A protein surface that mixes charged side chains, hydrophobic patches and exposed backbone poses a chemical problem for a binder: it must cover the nonpolar parts while compensating the polar groups for the water they lose. Such a site, built from strands and loops, lay on deoxyuridine 5'-triphosphate nucleotidohydrolase, and the binder was a nanobody. All structures and binding outcomes described here came from computation, and none from measurement.

Target sequence: MPVESSCSIKFAKLSEKAFAPVRGSVQAAGYDLKSAYEYVIPGRGKELVKTDLQIQVPDGTYGRVAPRSGLAWKNHIDVGAGVIDADYRGNVGVVMFNHSDSDFKISPGDRVAQLICEKIAYPDLVEVKTLDSTERGDGGFGSTGTN

Starting nanobody: QVQLVESGGGLVQAGDSLRLSCAASGRTSGFQAMGWFRQALGKEREFVAVIEFNPEFTYYTDSVKGRFTISRDNAKNTVYLQMNSLKPEDTAVYYCARLRVLLYSKSDLEDFADYWGQGTQVTVSS

Predicted starting complex, target first:
Amino acid sequence: MPVESSCSIKFAKLSEKAFAPVRGSVQAAGYDLKSAYEYVIPGRGKELVKTDLQIQVPDGTYGRVAPRSGLAWKNHIDVGAGVIDADYRGNVGVVMFNHSDSDFKISPGDRVAQLICEKIAYPDLVEVKTLDSTERGDGGFGSTGTN
Amino acid sequence: QVQLVESGGGLVQAGDSLRLSCAASGRTSGFQAMGWFRQALGKEREFVAVIEFNPEFTYYTDSVKGRFTISRDNAKNTVYLQMNSLKPEDTAVYYCARLRVLLYSKSDLEDFADYWGQGTQVTVSS
Repeated sequence: MPVESSCSIKFAKLSEKAFAPVRGSVQAAGYDLKSAYEYVIPGRGKELVKTDLQIQVPDGTYGRVAPRSGLAWKNHIDVGAGVIDADYRGNVGVVMFNHSDSDFKISPGDRVAQLICEKIAYPDLVEVKTLDSTERGDGGFGSTGTN
Repeated sequence: QVQLVESGGGLVQAGDSLRLSCAASGRTSGFQAMGWFRQALGKEREFVAVIEFNPEFTYYTDSVKGRFTISRDNAKNTVYLQMNSLKPEDTAVYYCARLRVLLYSKSDLEDFADYWGQGTQVTVSS
């Protein structure tokens, strides 16, 4: 019985330098994205790291490029942007900020981020004059009113 | 500093073809992509076609797909837009742009353009 038969990510390599995404464990939230090239991210600077991958996420999802915990904790690496629209077919890049004072080197094949497919809704926008009240909106314990 | 010069615009009949050229001069190393955008009278500027260089990838707005082809001549630092089967709704000023990155969304492409040409008018009469 296939666990993922109803849901898959399609990917294509734009060059021979690309590395396939890798899920580190069966229950990992995301797929590790690997750098196709060498980079040096200056201290206090940023860089766009190319994967040379195209991605097609499942219907009803979008792709989120998220940081890897180890790089964030150990190396002060943050990932910016990262909202991949379902119809985007360009090169998947990782916007990486280096919050340390030291340069950070990336080699080809290094795991620089993770790709998460997140379920999303596409609701119609409806403008109204007022919004419905909620139980939170009826003034809870945070109210300072004496009346 | 980068200069972009468009050429090849003009007045044509519906169904005709035109080829636009965009010559880049100045510092050209490190380019990520170049593209064509257009602005019809009274409308916002919209992307038309983009070519990313390394690796090469081309990307088109839906209304021109199959009719327009973007290409690059590396030796001349020139990008072309071959426009076939032109329609009156293709009438616009066409701008060449250099893009530093390509990210995530069709609607964001203009945000990554950091150099623009002066524009060349294309007019398609019915």

Residues are numbered sequentially along each chain, without an antibody numbering scheme. In the starting model, the nanobody's Gln32 in CDR1 and Glu52 and Asn54 in CDR2 made polar contacts with target Lys50, with Pro55 and Phe57 packed nearby. CDR3 met the target through residues 101 to 106. Each step introduced substitutions into the reference, the best design up to that point, and was judged against it.

Step 1 combined Phe57Leu in CDR2 with Tyr104Ile in CDR3, and the variant was predicted to bind much more weakly. Phe57 had rested on target Arg89 and Gly90. Tyr104 had packed against target Val65, Gly93 and the stretch from Ala81 to Ile84, hydrogen bonding to the Gly93 backbone and pairing its own backbone with that of Asp85. Isoleucine has neither tyrosine's reach nor its hydroxyl, and probably could not fill this recess. However, the variant had no reliable pose, and the two substitutions could not be separated.

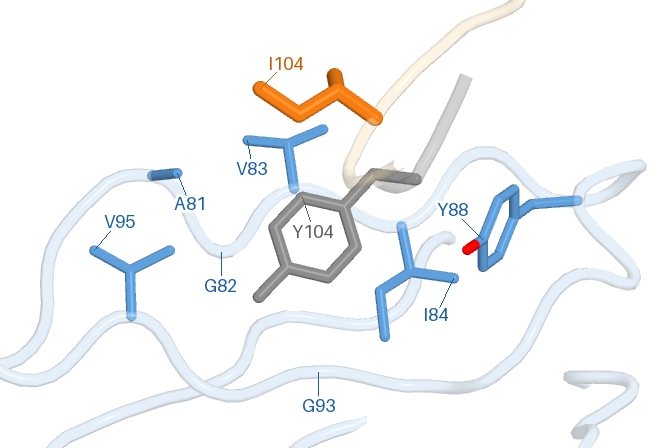
Tyr104Ile near target Ala81 to Ile84, Gly93 and Val95, with the old side chain gray, the new one orange and target residues blue. Only one of the repeated predictions is pictured each time, with dashes for its possible hydrogen bonds; the text counts only contacts that most of the models share.

Step 2, Lys106Ile in CDR3, was predicted to boost binding. The lysine had formed a salt bridge with target Asp87, whereas the isoleucine only grazed target Tyr88, so the contacts alone did not explain the gain. An exposed salt bridge can be worth little, since water solvates both charges well and a flexible lysine loses freedom when held in place. This variant became the reference.

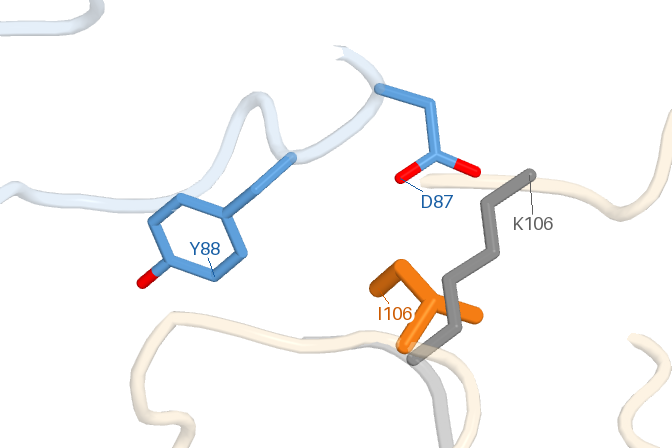
Lys106Ile beside target Asp87 and Tyr88.

Step 3 paired Tyr59Phe in CDR2 with Leu109Phe in CDR3 and was favored by the calculation. Tyr59 had packed only on target Arg89, while Phe59 covered Tyr88, Arg89 and Gly90. Leu109 had made no consistent contact, but Phe109 reached target Tyr88, and the nanobody's Leu103 gained contact with target Leu48. Surrounding the Tyr88 ring with nonpolar surface was a plausible source of the gain, although neither phenylalanine could be credited alone. Both were carried forward.

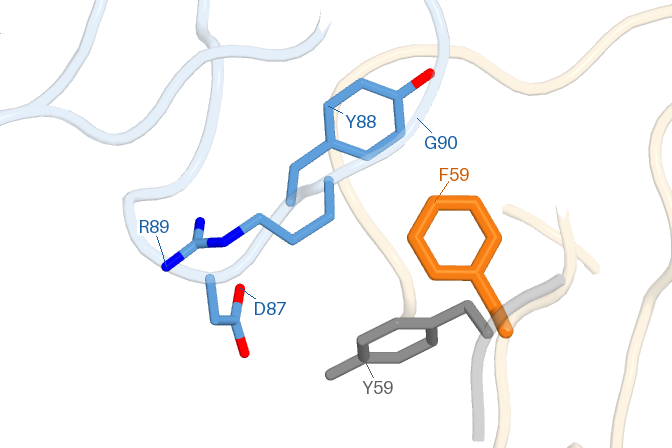
Tyr59Phe against the target loop from Asp87 to Gly90.

Step 4, Pro55Trp with Tyr104Lys, was predicted to diminish binding sharply. Pro55 had fitted against target Leu14, Ser15 and Asp52, where tryptophan would demand far more room. Lysine at 104 would bring a charge into the largely nonpolar recess that had held the tyrosine ring. Either could have been responsible, and the model could not place the variant with confidence. The reference stood.

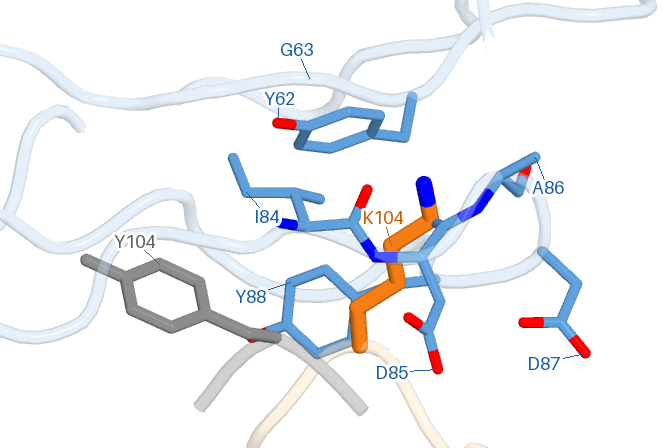
Tyr104Lys, with the variant laid onto the earlier design's pose, near target Tyr62, Gly63 and Ile84 to Tyr88.

In step 5, Phe57Asn was predicted to weaken binding. In the reference, the phenyl ring now spanned target Leu14, Gln54, Arg89 and Gly90. Asparagine replaced that packing with a hydrogen bond to the backbone of Arg89. In this setting, the polar contact apparently did not repay the lost surface, and the substitution was not kept.

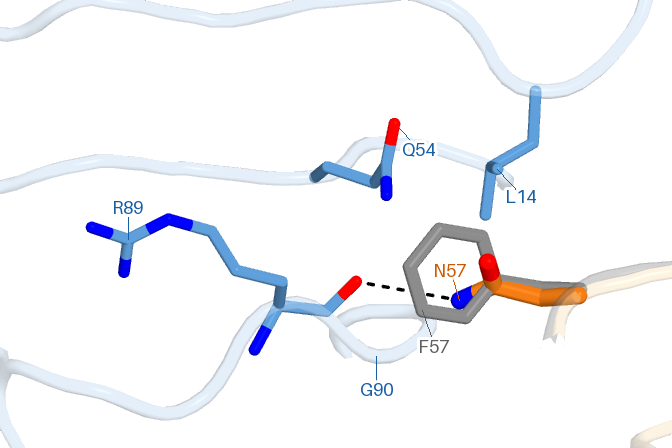
Phe57Asn among target Leu14, Gln54, Arg89 and Gly90.

Step 6 introduced Pro55Lys and Leu103Ile, a pair strongly disfavored by the calculation. Lysine might seem a natural partner for target Asp52, but it would remove the compact ring that packed there and the constraint that proline places on the backbone. Leu103 had lain on target Leu48, and isoleucine, branching nearer the backbone, might fit differently. With no dependable pose for the variant, both explanations remained conjecture.

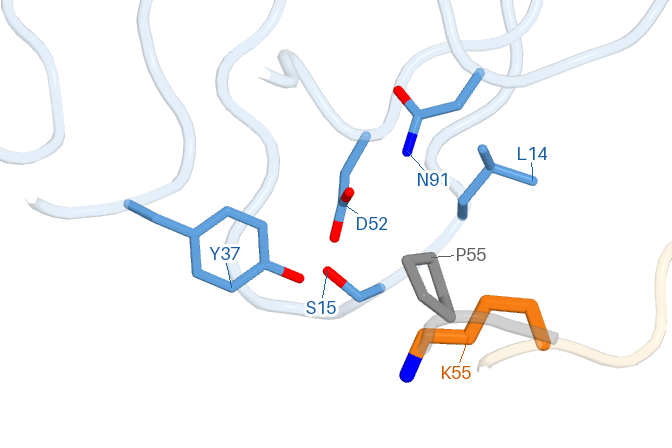
Pro55Lys near target Leu14, Ser15, Tyr37, Asp52 and Asn91.

With Leu102Pro and Ile106Ala, step 7 was predicted to bind far more weakly. The backbone of Leu102 had hydrogen bonded to target Tyr88, and proline, which lacks an amide hydrogen and restricts the chain, could have disrupted that arrangement. Ile106 had only brushed target Asp87, so alanine had less direct contact to lose. That made proline the likelier cause, though it was not tested alone and the variant's placement was uncertain.

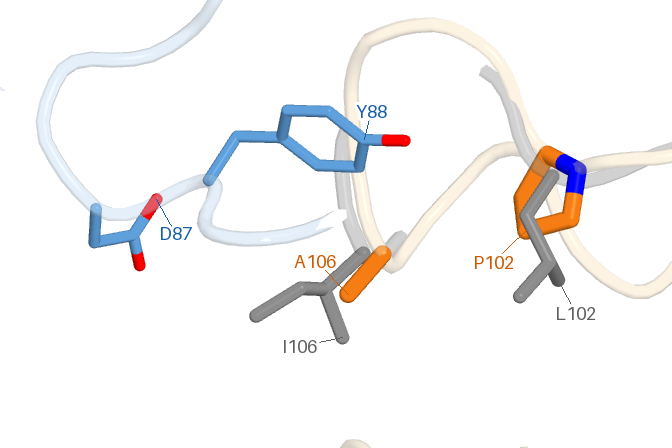
Leu102Pro and Ile106Ala beside target Asp87 and Tyr88.

Step 8 brought together Pro55Gln, Phe57His and Ser105Arg, and the calculation disfavored the combination. Of their predecessors' contacts, Gln55 retained only target Leu14 and His57 only target Arg89. The hydrogen bonds from the nanobody's Gln32 and Asn54 to target Lys50 also disappeared. In CDR3, Ser105 had hydrogen bonded to target Asp85, and Arg105 both packed against that residue and formed a salt bridge with it. The losses around CDR2 may have outweighed any benefit from the arginine.

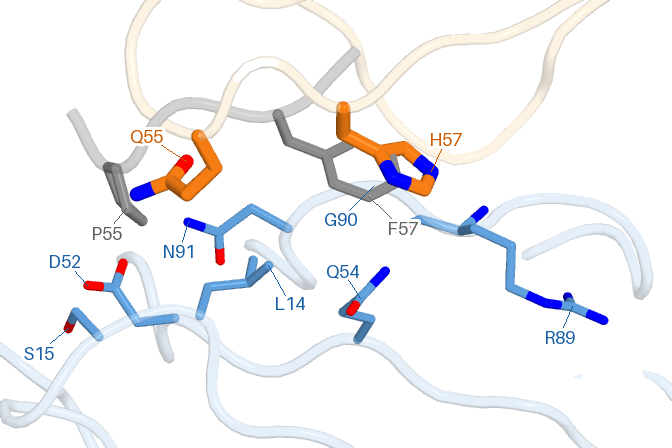
Phe57His and Pro55Gln facing target Leu14, Ser15, Asp52, Gln54 and Arg89 to Asn91.

Step 9, Asn54His in CDR2, left predicted binding essentially unchanged. Both residues hydrogen bonded to target Lys50 through their backbone, which a change of side chain need not disturb. The reference kept its asparagine.

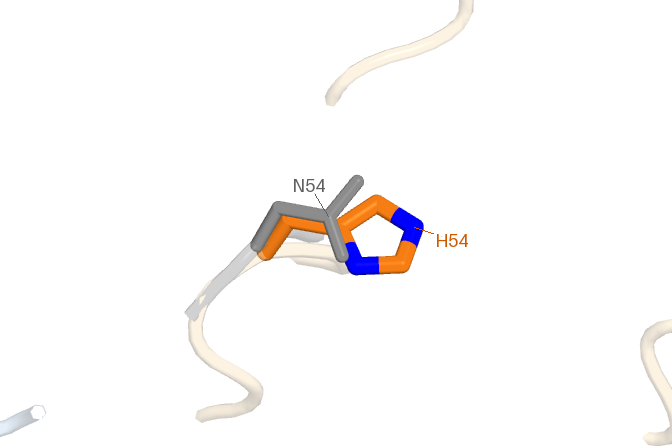
Asn54His, with no target residue close enough to be drawn.

Step 10 joined Phe57Asn to Phe59Tyr and was predicted to diminish binding. Asn57 touched target Leu14 and bonded to the Arg89 backbone, again covering less than phenylalanine had. Tyr59 gained a hydrogen bond to the backbone of target Gly90 but lost contact with Tyr88. The new hydrogen bonds seemed not to make up for the lost packing. Since Phe57Asn had been disfavored alone, the tyrosine's share was unclear.

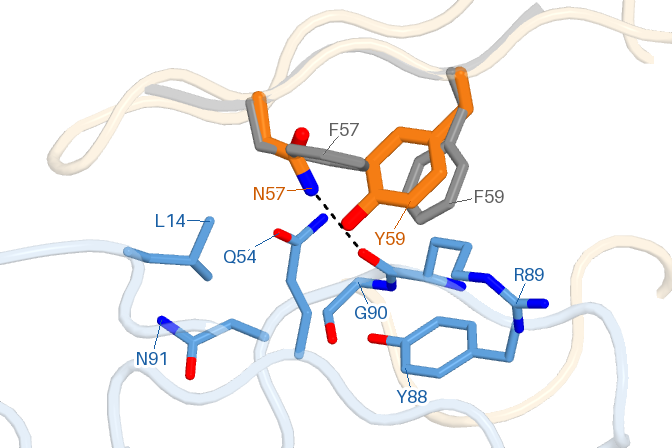
Phe57Asn and Phe59Tyr alongside target Leu14, Gln54 and Tyr88 to Asn91.

In step 11, Gln32Asp with Phe59Tyr was predicted to bind more weakly. Aspartate turned the CDR1 hydrogen bond with target Lys50 into a salt bridge, but the backbone bond from the nanobody's Asn54 to that lysine was lost. Tyr59 packed only on target Gly90, giving up Tyr88 and Arg89. An added charge pair was thus no guarantee of improvement, and neither substitution was retained.

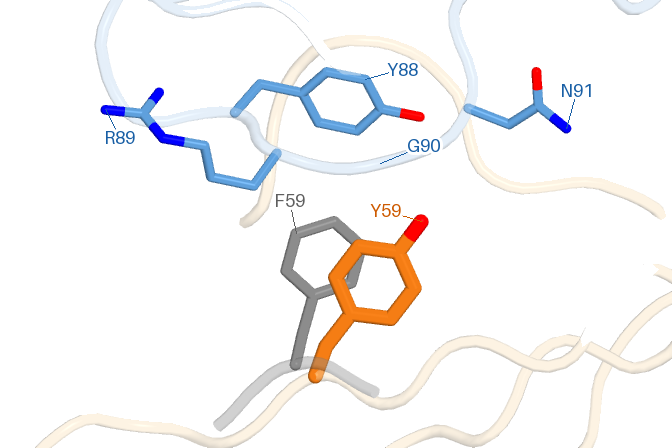
Phe59Tyr beside target Tyr88, Arg89, Gly90 and Asn91.

Step 12 combined Phe57Asn with Arg100Pro in CDR3, and the variant was predicted to bind more tightly. Asn57 touched target Leu14 and bonded to the Arg89 backbone, while neither arginine nor proline at 100 made lasting contact with the target. Elsewhere, the nanobody's Glu52 gained packing on target Gly90 and a hydrogen bond to the Asn91 backbone, as Val101 and Leu103 left target Leu48.

Phe57Asn alone had been disfavored against this same reference in step 5, so the difference lay with Pro100. Its effect was presumably indirect, perhaps through stiffening the base of CDR3 or removing a charge. Whether it would have helped with Phe57 still present was not tested. Both substitutions entered the reference.

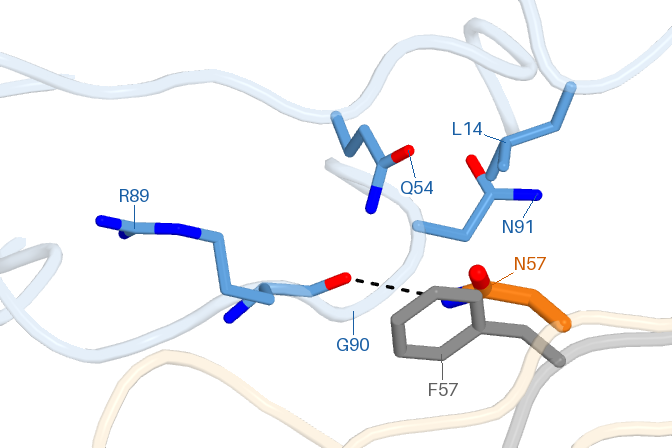
Phe57Asn near target Leu14, Gln54 and Arg89 to Asn91.

Step 13, Ile106Leu, made no appreciable difference to predicted binding. Isoleucine had packed on target Asp87, and leucine reached both Asp87 and Tyr88. The nanobody's Phe59 and Val101 also regained contact with target Tyr88 and Leu48, respectively. These extra contacts brought no evident benefit, suggesting that either aliphatic shape served at this position. Ile106 remained.

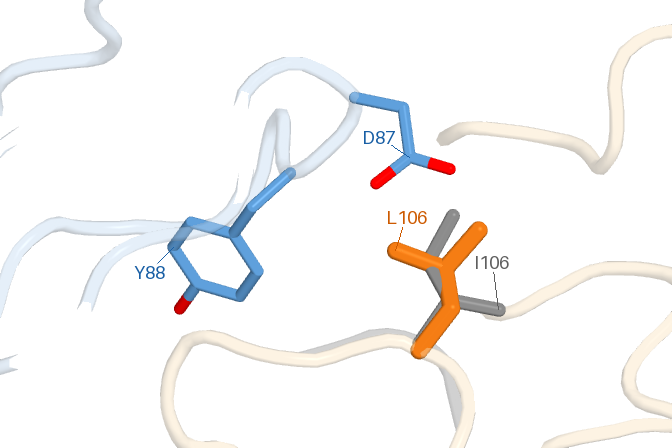
Ile106Leu next to target Asp87 and Tyr88.

Step 14 made the substitutions Asn57Ser, Leu102Met and Phe109Met, which together were predicted to diminish binding greatly. The shorter Ser57 lost the bond to the backbone of target Arg89 and only skimmed target Leu14 and Gln54. Met102 preserved the backbone hydrogen bond to target Tyr88 and added packing there, but Met109 scarcely reached the ring that Phe109 had packed against. The losses at 57 and 109 offered a likely explanation, although the cost of two flexible methionines could also have contributed.

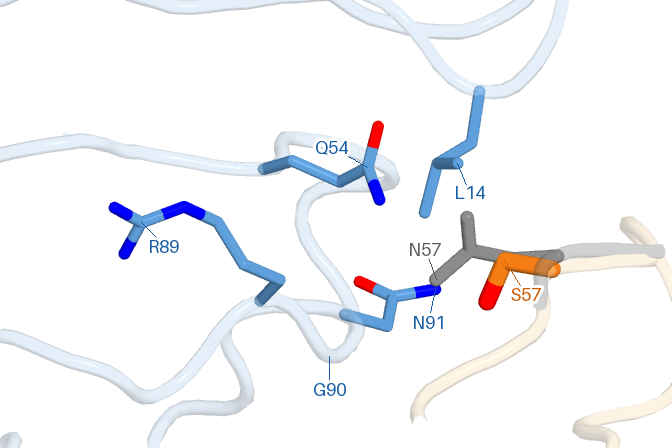
Asn57Ser facing target Leu14, Gln54 and Arg89 to Asn91.

In step 15, Asn54Ile was disfavored by the calculation. The backbone bond to target Lys50 survived, and the nanobody's Val101 and Leu103 returned to target Leu48. However, its Glu52 lost target Gly90 and Asn91, and Ile106 lost target Asp87. Given that histidine had been tolerated in an earlier reference, the β-branched, nonpolar side chain may have suited this CDR2 loop poorly and shifted the way the nanobody sat.

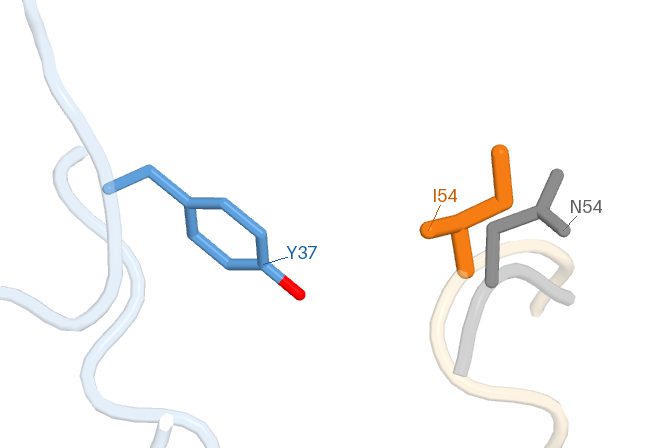
Asn54Ile near target Tyr37.

Step 16, comprising Asn57Ser, Leu102Ile and Leu103Val, was predicted to bind much more weakly. Ser57 again lacked the bond to target Arg89. Ile102 lost the backbone bond to target Tyr88, making only glancing contact with it and Leu48, and Val103 packed on target Leu48 in place of Val95. The nanobody's Phe53 gained a backbone bond to target Lys50 and Val101 reached Leu48, but Glu52 and Ile106 lost the same contacts as in step 15. Adjacent β-branched residues may have distorted CDR3, though their effect could not be separated from that of the serine.

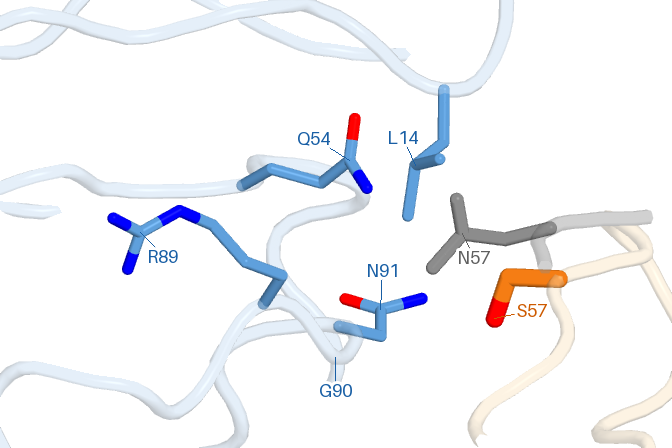
Asn57Ser with target Leu14, Gln54, Arg89, Gly90 and Asn91.

Step 17 introduced Phe59Gln, Leu102Tyr and Leu103Tyr, and the calculation disfavored them heavily. Glutamine removed the ring that had lain on target Arg89 and Gly90. The tyrosines added bulk where Leu102 had bonded to target Tyr88 and Leu103 had packed on target Val95. Crowding was plausible, but no trustworthy pose emerged to show it.

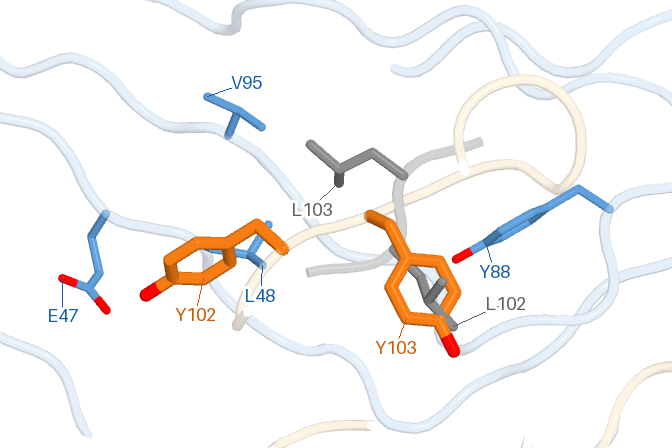
Leu102Tyr and Leu103Tyr, with the variant laid onto the earlier design's pose, near target Glu47, Leu48, Tyr88 and Val95.

Step 18 combined Asn54Gln, Thr58Ser and Ser105Arg and was predicted to boost binding. The nanobody's Gln54 kept the backbone bond to target Lys50, and Ser58 in CDR2, like the threonine before it, had no persistent target contact. Arg105 replaced serine's hydrogen bond to target Asp85 with packing and a salt bridge, while Phe59 regained target Tyr88 and Leu103 regained target Leu48. The arginine made the same contacts as in step 8, this time without the losses around CDR2. It was the most visible candidate for the gain, but was never isolated. All three substitutions were kept.

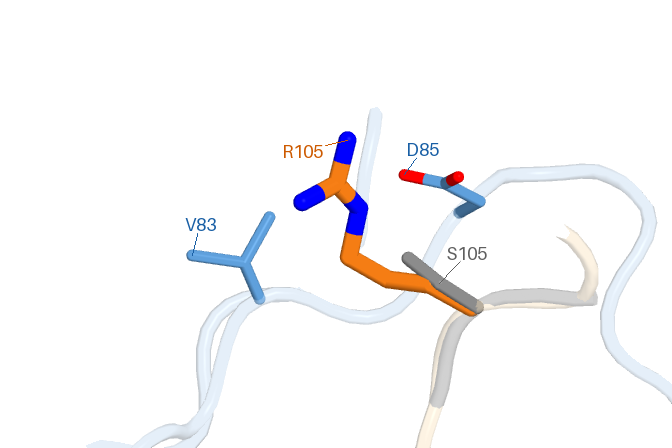
Ser105Arg beside target Val83 and Asp85.

The design from step 18 was the best overall. It had a confidently modelled interface and was predicted to bind much more tightly than the starting nanobody. It carried Asn54Gln, Phe57Asn, Thr58Ser, Tyr59Phe, Arg100Pro, Ser105Arg, Lys106Ile and Leu109Phe.

Final nanobody: QVQLVESGGGLVQAGDSLRLSCAASGRTSGFQAMGWFRQALGKEREFVAVIEFQPENSFYTDSVKGRFTISRDNAKNTVYLQMNSLKPEDTAVYYCARLPVLLYRISDFEDFADYWGQGTQVTVSS

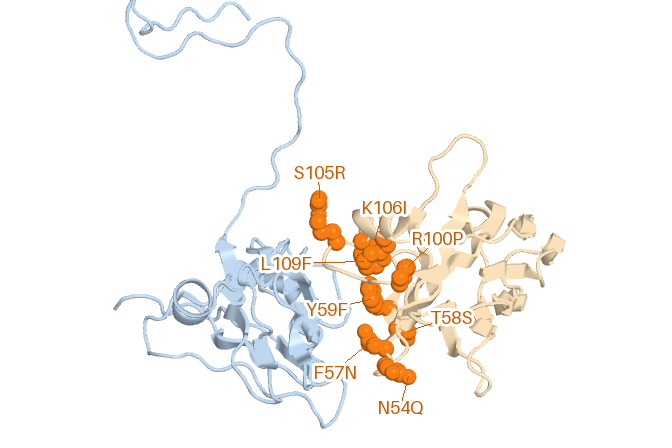
The final complex, with the target pale blue, the nanobody pale orange and side chains that differ from the start shown as orange spheres.

For this target, the predictions favored a CDR3 anchored by Tyr104 in the recess formed by target Val65, Ala81 to Ile84 and Gly93. Beside it they favored Leu102, bonded through its backbone to target Tyr88, and Leu103 on target Leu48 and Val95. In CDR2, the compact Pro55 suited target Leu14, Ser15 and Asp52. Every variant that altered one of these four residues was disfavored, although always in company with other substitutions.

Around that core, the preferred designs placed phenylalanines at 59 and 109 against target Tyr88, an aliphatic residue rather than lysine at 106, and arginine at 105 facing target Asp85. They kept hydrogen bonds to target Lys50 from Gln32 and from the backbone of a polar residue at 54. At 57, asparagine reaching the backbone of target Arg89 was favored over phenylalanine only when accompanied by Pro100. The calculations argued against β-branching at 54 and against combinations that put serine at 57, a polar group at 59, or bulk or β-branching at 102 and 103. They also gave little reason to sacrifice close packing merely to add a hydrogen bond or a charge pair.